Student: The target is an H-type lectin domain-containing protein from Nostocales, possibly just one domain of it, and the starting design is a 71-residue minibinder.

Target: MISPYLRFQGGNLYYGASENGQAWILNQGTGERKYTSHIDFKDSYVIPPNVIVSLTGIDGDNKANSRINVVATNVTEAGFDIEYKTWADTKITSLWSSWTALGE

Starting design: QSKPLKASFERVNGKIRLRVVDAQGQVFRFEFDDDPDGEQLIIRFLAALLKIAPIDFLGPDMQEIRAKIFQ

A model of the two together, with the target as the first chain:
């Protein structure tokens, strides 16, 4: 009996006002604001994998406290959503992040 | 006694298949894309393993990876 392979996939992401236009609302307004993007795996998994997301850089307005939350949601065999959230008076021009998936 | 893990890989159908054998002879298999993103993950994974056990990097492809870990 041969053990299955554990498959690693991953990537680096950059989102912000310049790249995402009007959909990027983290650089304006107040209160809770979100940006969500869908990531397709290059190759699907047999079952939904474990996904880790990491913030790797931030370009934010220095007039308010830094407030950012990054999560992976809606993880399926074929992909997941990465969600960035800020709140209060924080303004974020852009973000760098990375993701890693591991599973069968 | 801390016997080294034995690590080797082969390229198959656009994937890198990493094989790791522990001190008891158990075989663990991992798969990565054969591209820069996959190589970054291989390097990170093996660097993490080195923190818990020595690794014997088998073959020229694995020696190239070793060099990138220690640069």

How does the binder sit?

Tutor: All structures and outcomes here are computed, with nothing measured. The binder's third strand pairs with a target strand, R29 and E31 making backbone hydrogen bonds to target L6 and F8. Binder F32, L41 and F45 gather around target F8, while F30 meets target L6, and R17, R29 and E31 lie against target Y5. Salt bridges join binder K15, E31 and D35 to target D43, R7 and K42, respectively.

Student: Taking that as the baseline, what happens with the binder substitutions R17W, R29W and F30L?

Tutor: Predicted binding is reduced. Both arginines, on the second and third strands, lie against target Y5 in the baseline, and F30 covers target L6. The candidate has no reliable placement, so its contacts are unknown. Rigid tryptophans may fit less readily than flexible arginines.

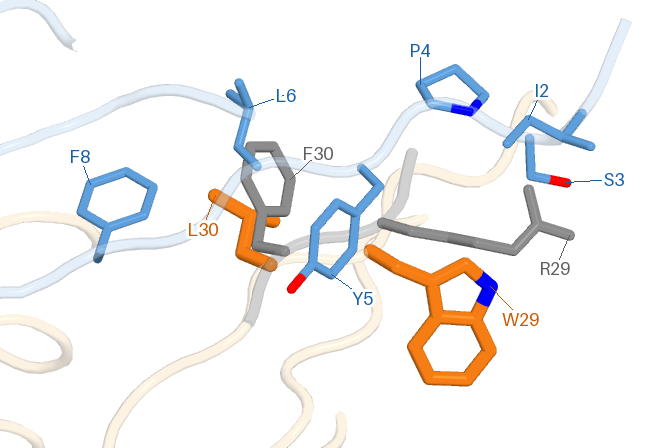
R29W and F30L near target Y5, L6 and F8, with old side chains gray, new ones orange and target residues blue. These views use one predicted model apiece and draw its polar contacts as dashes; a bond that most other predictions lack is treated as absent in the text.

Student: How about R29N, E31W and D33W?

Tutor: That is a large predicted loss. All three lie on the pairing strand, and no dependable binding arrangement emerges. Tryptophan cannot reproduce E31's salt bridge to target R7, though the other substitutions could contribute too.

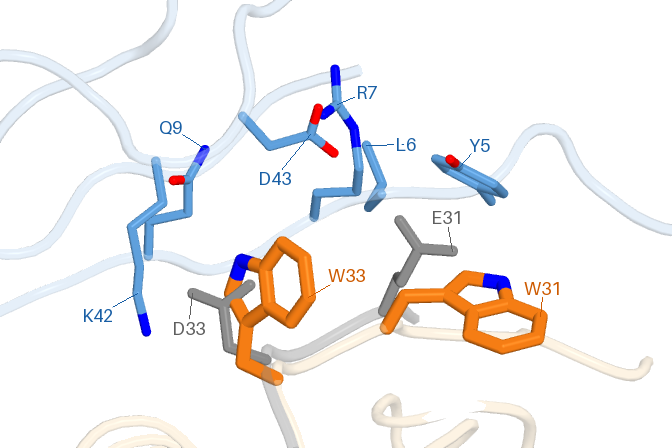
E31W and D33W beside target Y5, R7, K42 and D43.

Student: And R17E, R29Y and L41F?

Tutor: This candidate scores far below the baseline, and its position is uncertain. Both arginines beside target Y5 are replaced, one with a charge reversal. On the first helix, a rigid ring replaces the leucine touching target F8 and Q9, which might crowd that spot.

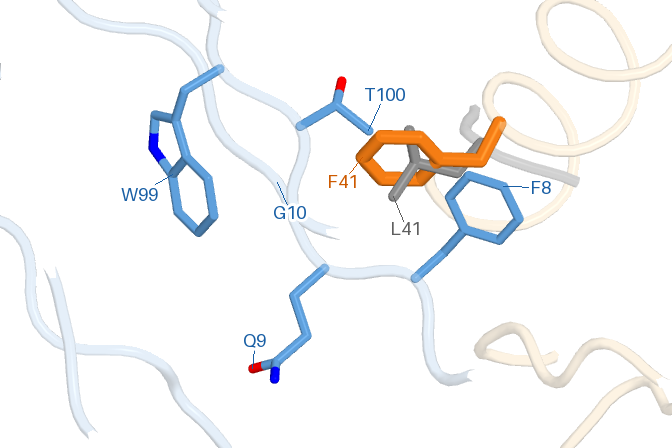
L41F with target F8, Q9 and G10.

Student: What do F32Y, L41F and F45Y do?

Tutor: The modelled interface deteriorates sharply, leaving no convincing pose. All three original side chains touch target F8. The substitutions add bulk and hydroxyl groups to a greasy cluster, and a buried hydroxyl is generally costly without a hydrogen-bond partner.

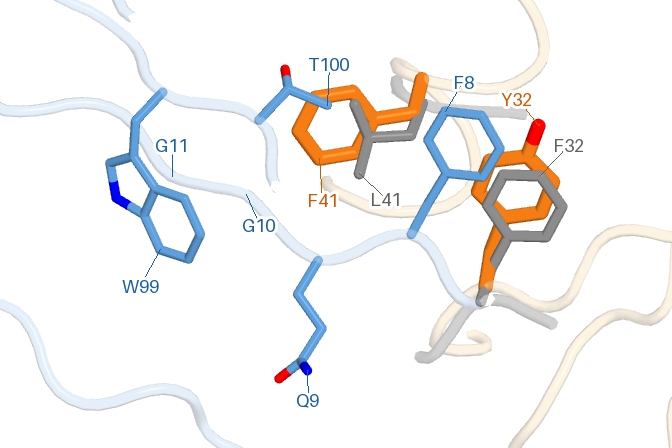
L41F and F32Y around target F8, Q9 and G10.

Student: Suppose we take R29A, E31M and F45Y.

Tutor: It is predicted to bind much worse, with no settled placement. Alanine removes most of the side chain lying against target Y5, methionine has no charge for target R7, and tyrosine adds polarity beside target F8. Their separate effects cannot be distinguished.

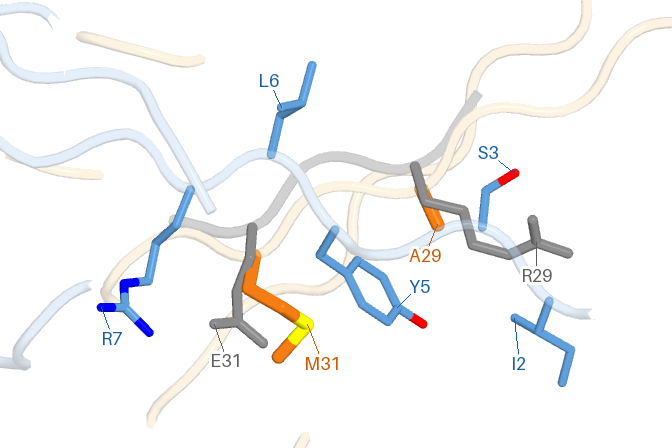
E31M and R29A near target Y5, L6 and R7, with the candidate laid onto the baseline's pose.

Student: What about R17D, E31Y and F32V?

Tutor: The predicted loss is large. The original residues meet target Y5, R7 and F8 between them, and the replacements cannot be positioned with confidence. Valine suits a strand, but offers much less surface to target F8 than phenylalanine does.

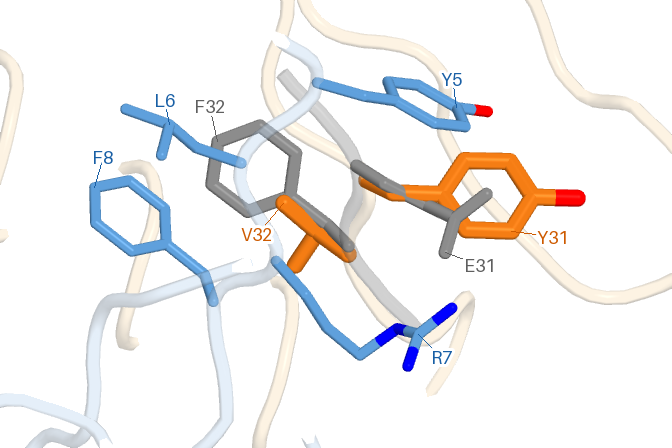
E31Y and F32V facing target Y5, R7 and F8.

Student: How do R17A, R29K and E31A fare?

Tutor: They score below the baseline. All three positions still touch target Y5, and the backbone hydrogen bonds to target L6 and F8 survive. A31, however, loses both the packing and the salt bridge with target R7. That suggests strand pairing can persist without the glutamate, while its side chain may add something extra.

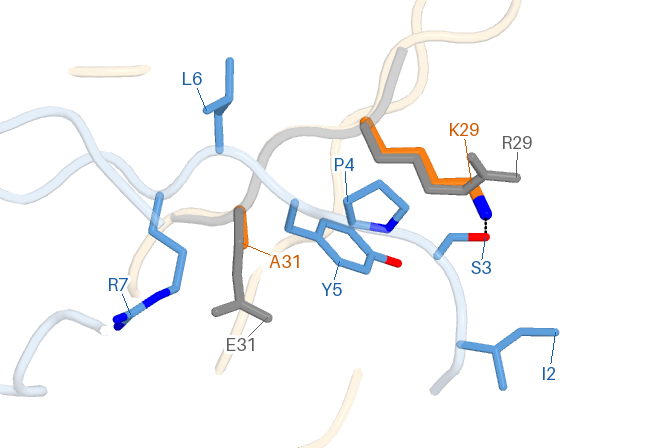
E31A and R29K alongside target Y5, L6 and R7.

Student: Next, K15R, F30L and D33K?

Tutor: Predicted binding is reduced, and the pose is unresolved. In the baseline, K15 pairs with target D43, while D33 sits near that same negative charge. Lysine at 33 looks complementary, but it could also be repelled by target K42. F30L meanwhile removes the ring beside target L6, so charge need not be the cause.

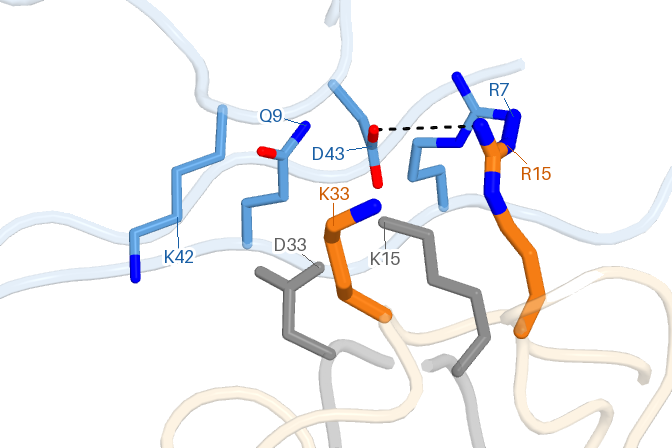
D33K and K15R near target R7, K42 and D43.

Student: What comes of E31M, D37H and F45L?

Tutor: A large predicted loss, without a trustworthy pose. D37, on the first helix, only grazes target G10, G11 and N12. The likelier costs are losing the acid that pairs with target R7 and the ring that meets target F8.

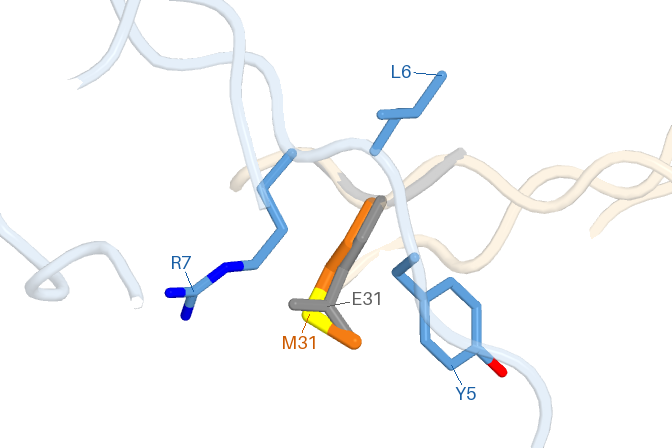
E31M next to target Y5, L6 and R7.

Student: And R29N with G38A and L41A?

Tutor: The candidate falls far below the baseline in predicted binding, and where it sits is unclear. The side chains against target Y5 and F8 both shorten. G38 has no lasting target contact, though an added methyl group could disturb the binder's own packing.

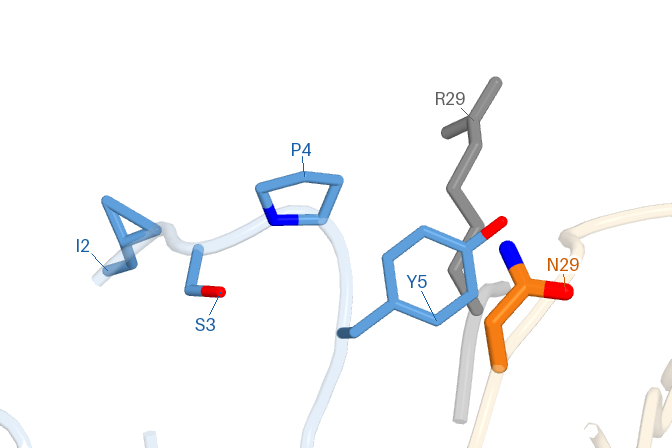
R29N near target S3, P4 and Y5.

Student: How about F30Q, F32Y and Q40A?

Tutor: The modelled interface deteriorates greatly, with no firm placement. Q40, on the first helix, only brushes target N12. The phenylalanines meet target L6 and F8, and making both more polar plausibly weakens that hydrophobic patch.

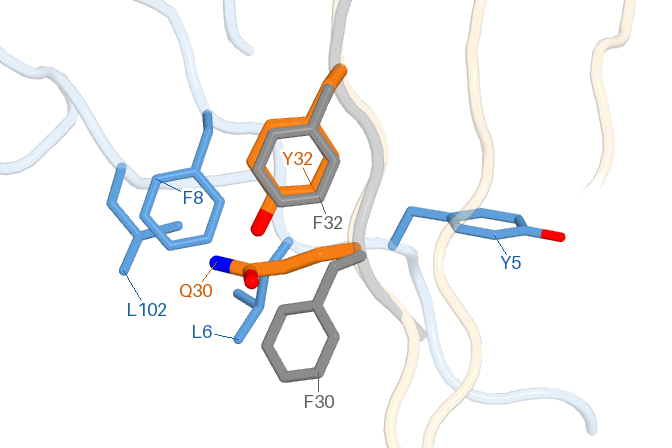
F30Q and F32Y near target L6 and F8, with the candidate superimposed on the baseline's pose.

Student: What happens with R29V, F32I and D35S?

Tutor: Predicted binding is greatly reduced, and no clear pose remains. Valine and isoleucine favor strands, but have less reach than the residues that meet target Y5 and F8. In the following loop, serine also gives up D35's salt bridge to target K42.

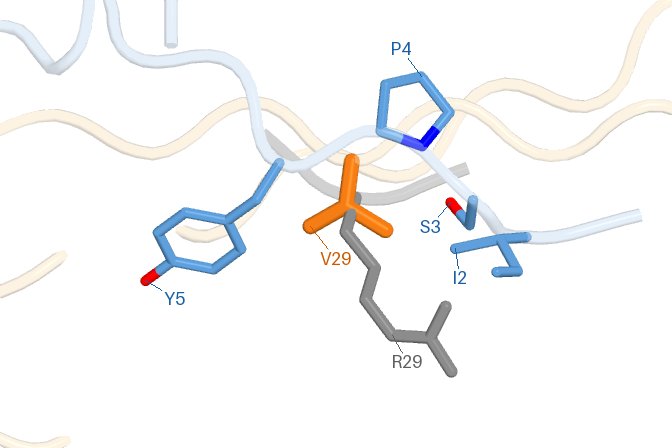
R29V beside target S3, P4 and Y5.

Student: Then F30L, E31N and F32V?

Tutor: This scores far below the baseline, with its placement in doubt. Three consecutive strand residues shrink, removing the rings against target L6 and F8 and the charge facing target R7. Keeping positions 30 and 32 hydrophobic is apparently not enough in this combination.

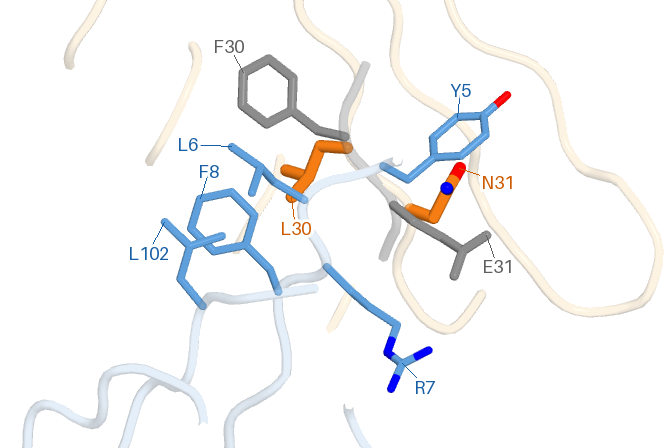
E31N and F30L near target L6, R7 and F8, with the candidate overlaid on the baseline's pose.

Student: What about R17A, F30H and F45L?

Tutor: It is predicted to bind far worse and cannot be placed reliably. A17 still reaches target Y5 in an earlier candidate, so suspicion falls more on the polar histidine replacing the contact with target L6 and the smaller leucine replacing that with target F8.

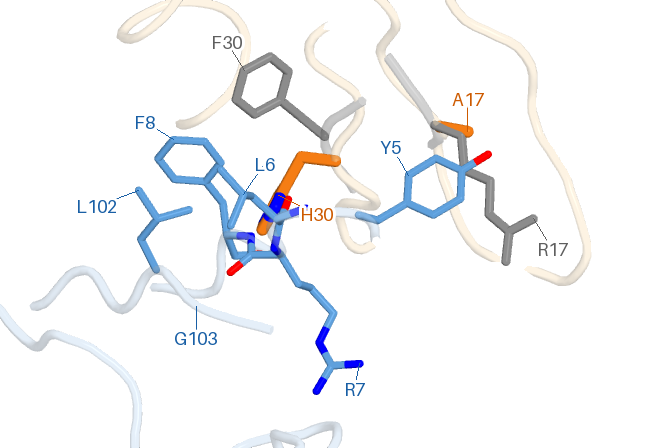
F30H and R17A near target Y5, L6 and F8, with the candidate laid onto the baseline's pose.

Student: And Q1M, L41A and D56E?

Tutor: These give a large predicted loss and an indeterminate pose. Neither Q1 at the chain's start nor D56 on the fourth strand consistently touches the target. That points toward L41A, which strips away the side chain meeting target F8 and Q9, although it is not tested alone.

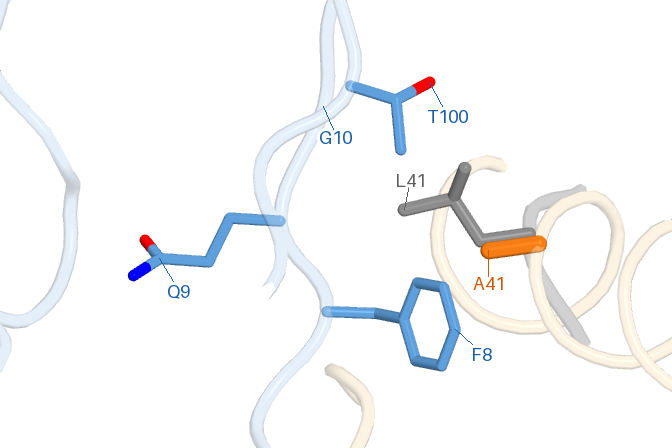
L41A with target F8, Q9 and G10.

Student: How do E31Q, F32T and D35L turn out?

Tutor: The modelled interface deteriorates. Q31 keeps the backbone pairing and touches target Y5, but loses target R7, and L35 loses target K42. T32 trades packing against target F8 for a hydrogen bond to its backbone. Binder F30 and I42 now touch that phenylalanine, and R17 hydrogen-bonds to target Y5. These additions apparently fail to replace the salt bridges and the ring.

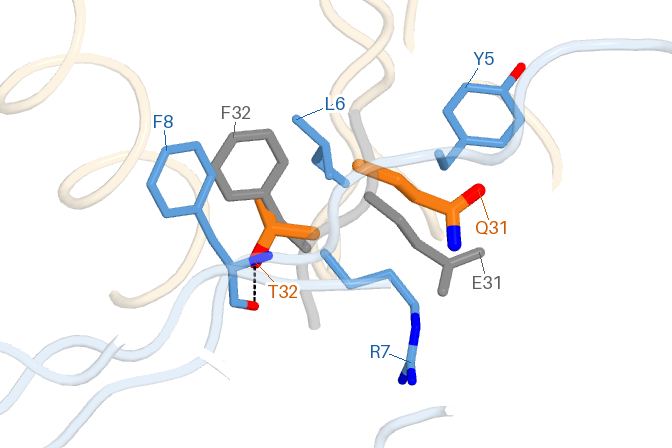
E31Q and F32T along target Y5, L6, R7 and F8.

Student: What about F30Y, D37N and L41V?

Tutor: There is a predicted loss. Y30 reaches target F8 as well as L6, and N37 settles against target G10. But the shorter V41 keeps only target F8, losing Q9, and the unchanged E31 loses its salt bridge to target R7. A substitution can evidently alter contacts elsewhere.

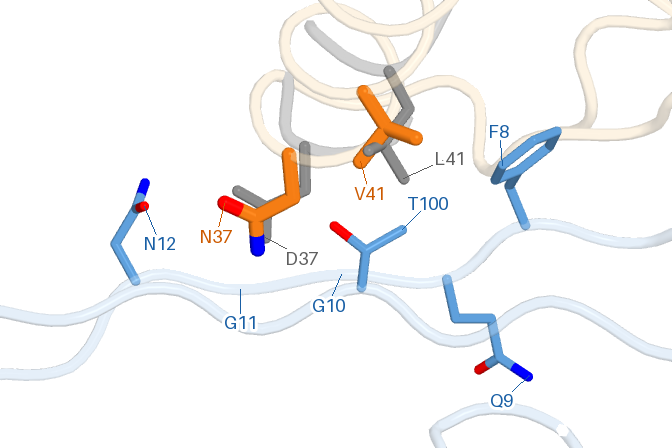
L41V and D37N near target F8, Q9, G10 and N12.

Student: What do Q24A, D33M and I43V do?

Tutor: Predicted binding is improved, and this becomes the baseline. M33 rests against target Q9 and K42, where aspartate had put a negative charge near target D43. Binder K15 now also nestles against D43, though E31 comes near that like charge. Loop position 24 and helix position 43 make no regular target contact before or after. Methionine probably helps by replacing repulsion with flexible, neutral packing, but it is not isolated.

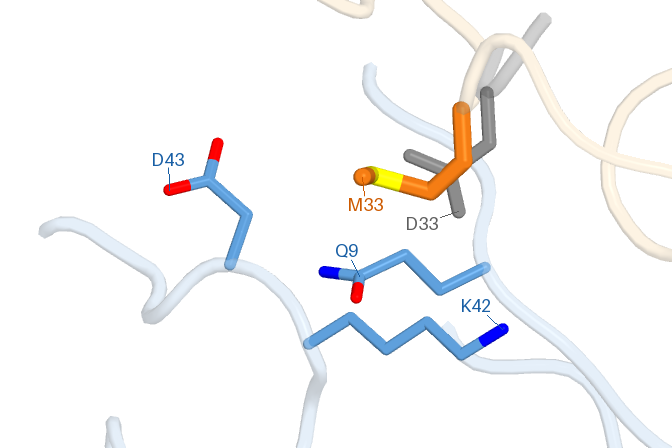
D33M beside target Q9, K42 and D43.

Student: On that baseline, what about N13D, F28Y and I42L?

Tutor: The candidate is predicted to bind better, and all three are carried forward. They lie in a loop, the third strand and the first helix, respectively, and none holds a steady target contact before or after. The contacts do not explain this gain.

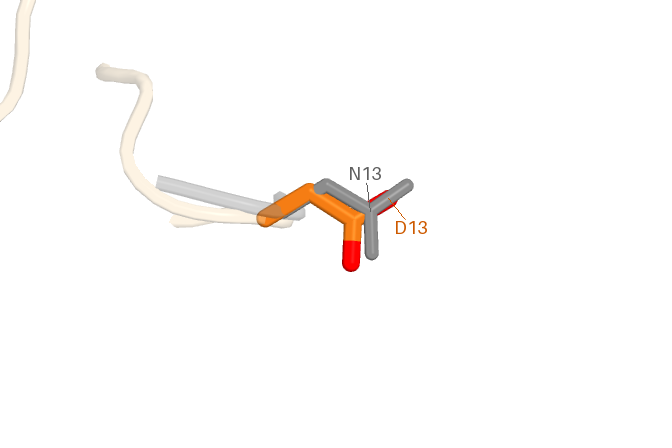
N13D on the binder, with no target residue close enough to be drawn.

Student: Which design is best overall?

Tutor: The one combining N13D, Q24A, F28Y, D33M, I42L and I43V. It scores far above the start, with a confidently predicted interface. The original strand pairing and salt bridges remain, M33 also touches target D43, and binder Q40 hydrogen-bonds to target N12. Like charges still lie close, with binder K15 near target R7 and binder E31 near target D43.

Final design: QSKPLKASFERVDGKIRLRVVDAAGQVYRFEFMDDPDGEQLLVRFLAALLKIAPIDFLGPDMQEIRAKIFQ

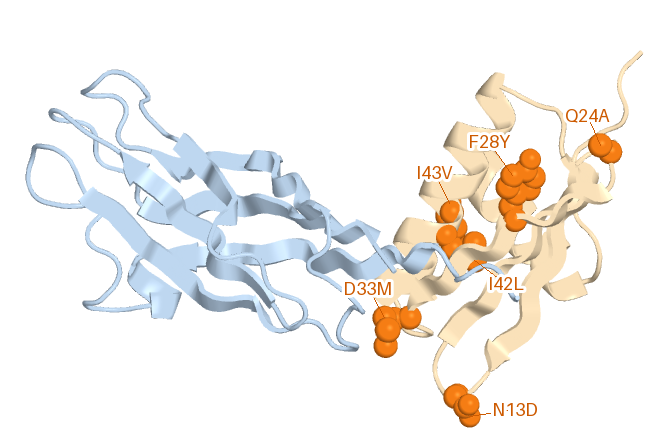
The whole final complex, with the target pale blue, the binder pale orange and side chains that differ from the start as orange spheres.

Student: So what does this target want from a binder?

Tutor: The predictions favor a strand that pairs with target L6 and F8 through binder positions 29 and 31, backed by hydrophobic side chains: phenylalanine at 30, 32 and 45, and leucine at 41. They favor long arginines at 17 and 29 against target Y5, and complementary charges at K15, E31 and D35 for target D43, R7 and K42. At 33, the best design has a neutral, flexible methionine between the target's opposite charges.

Since substitutions come in groups, these preferences are inferences. The predictions argue against shrinking, enlarging or adding polarity to the cluster around target L6 and F8, and against giving up the acid at 31: every candidate that does so scores below its baseline.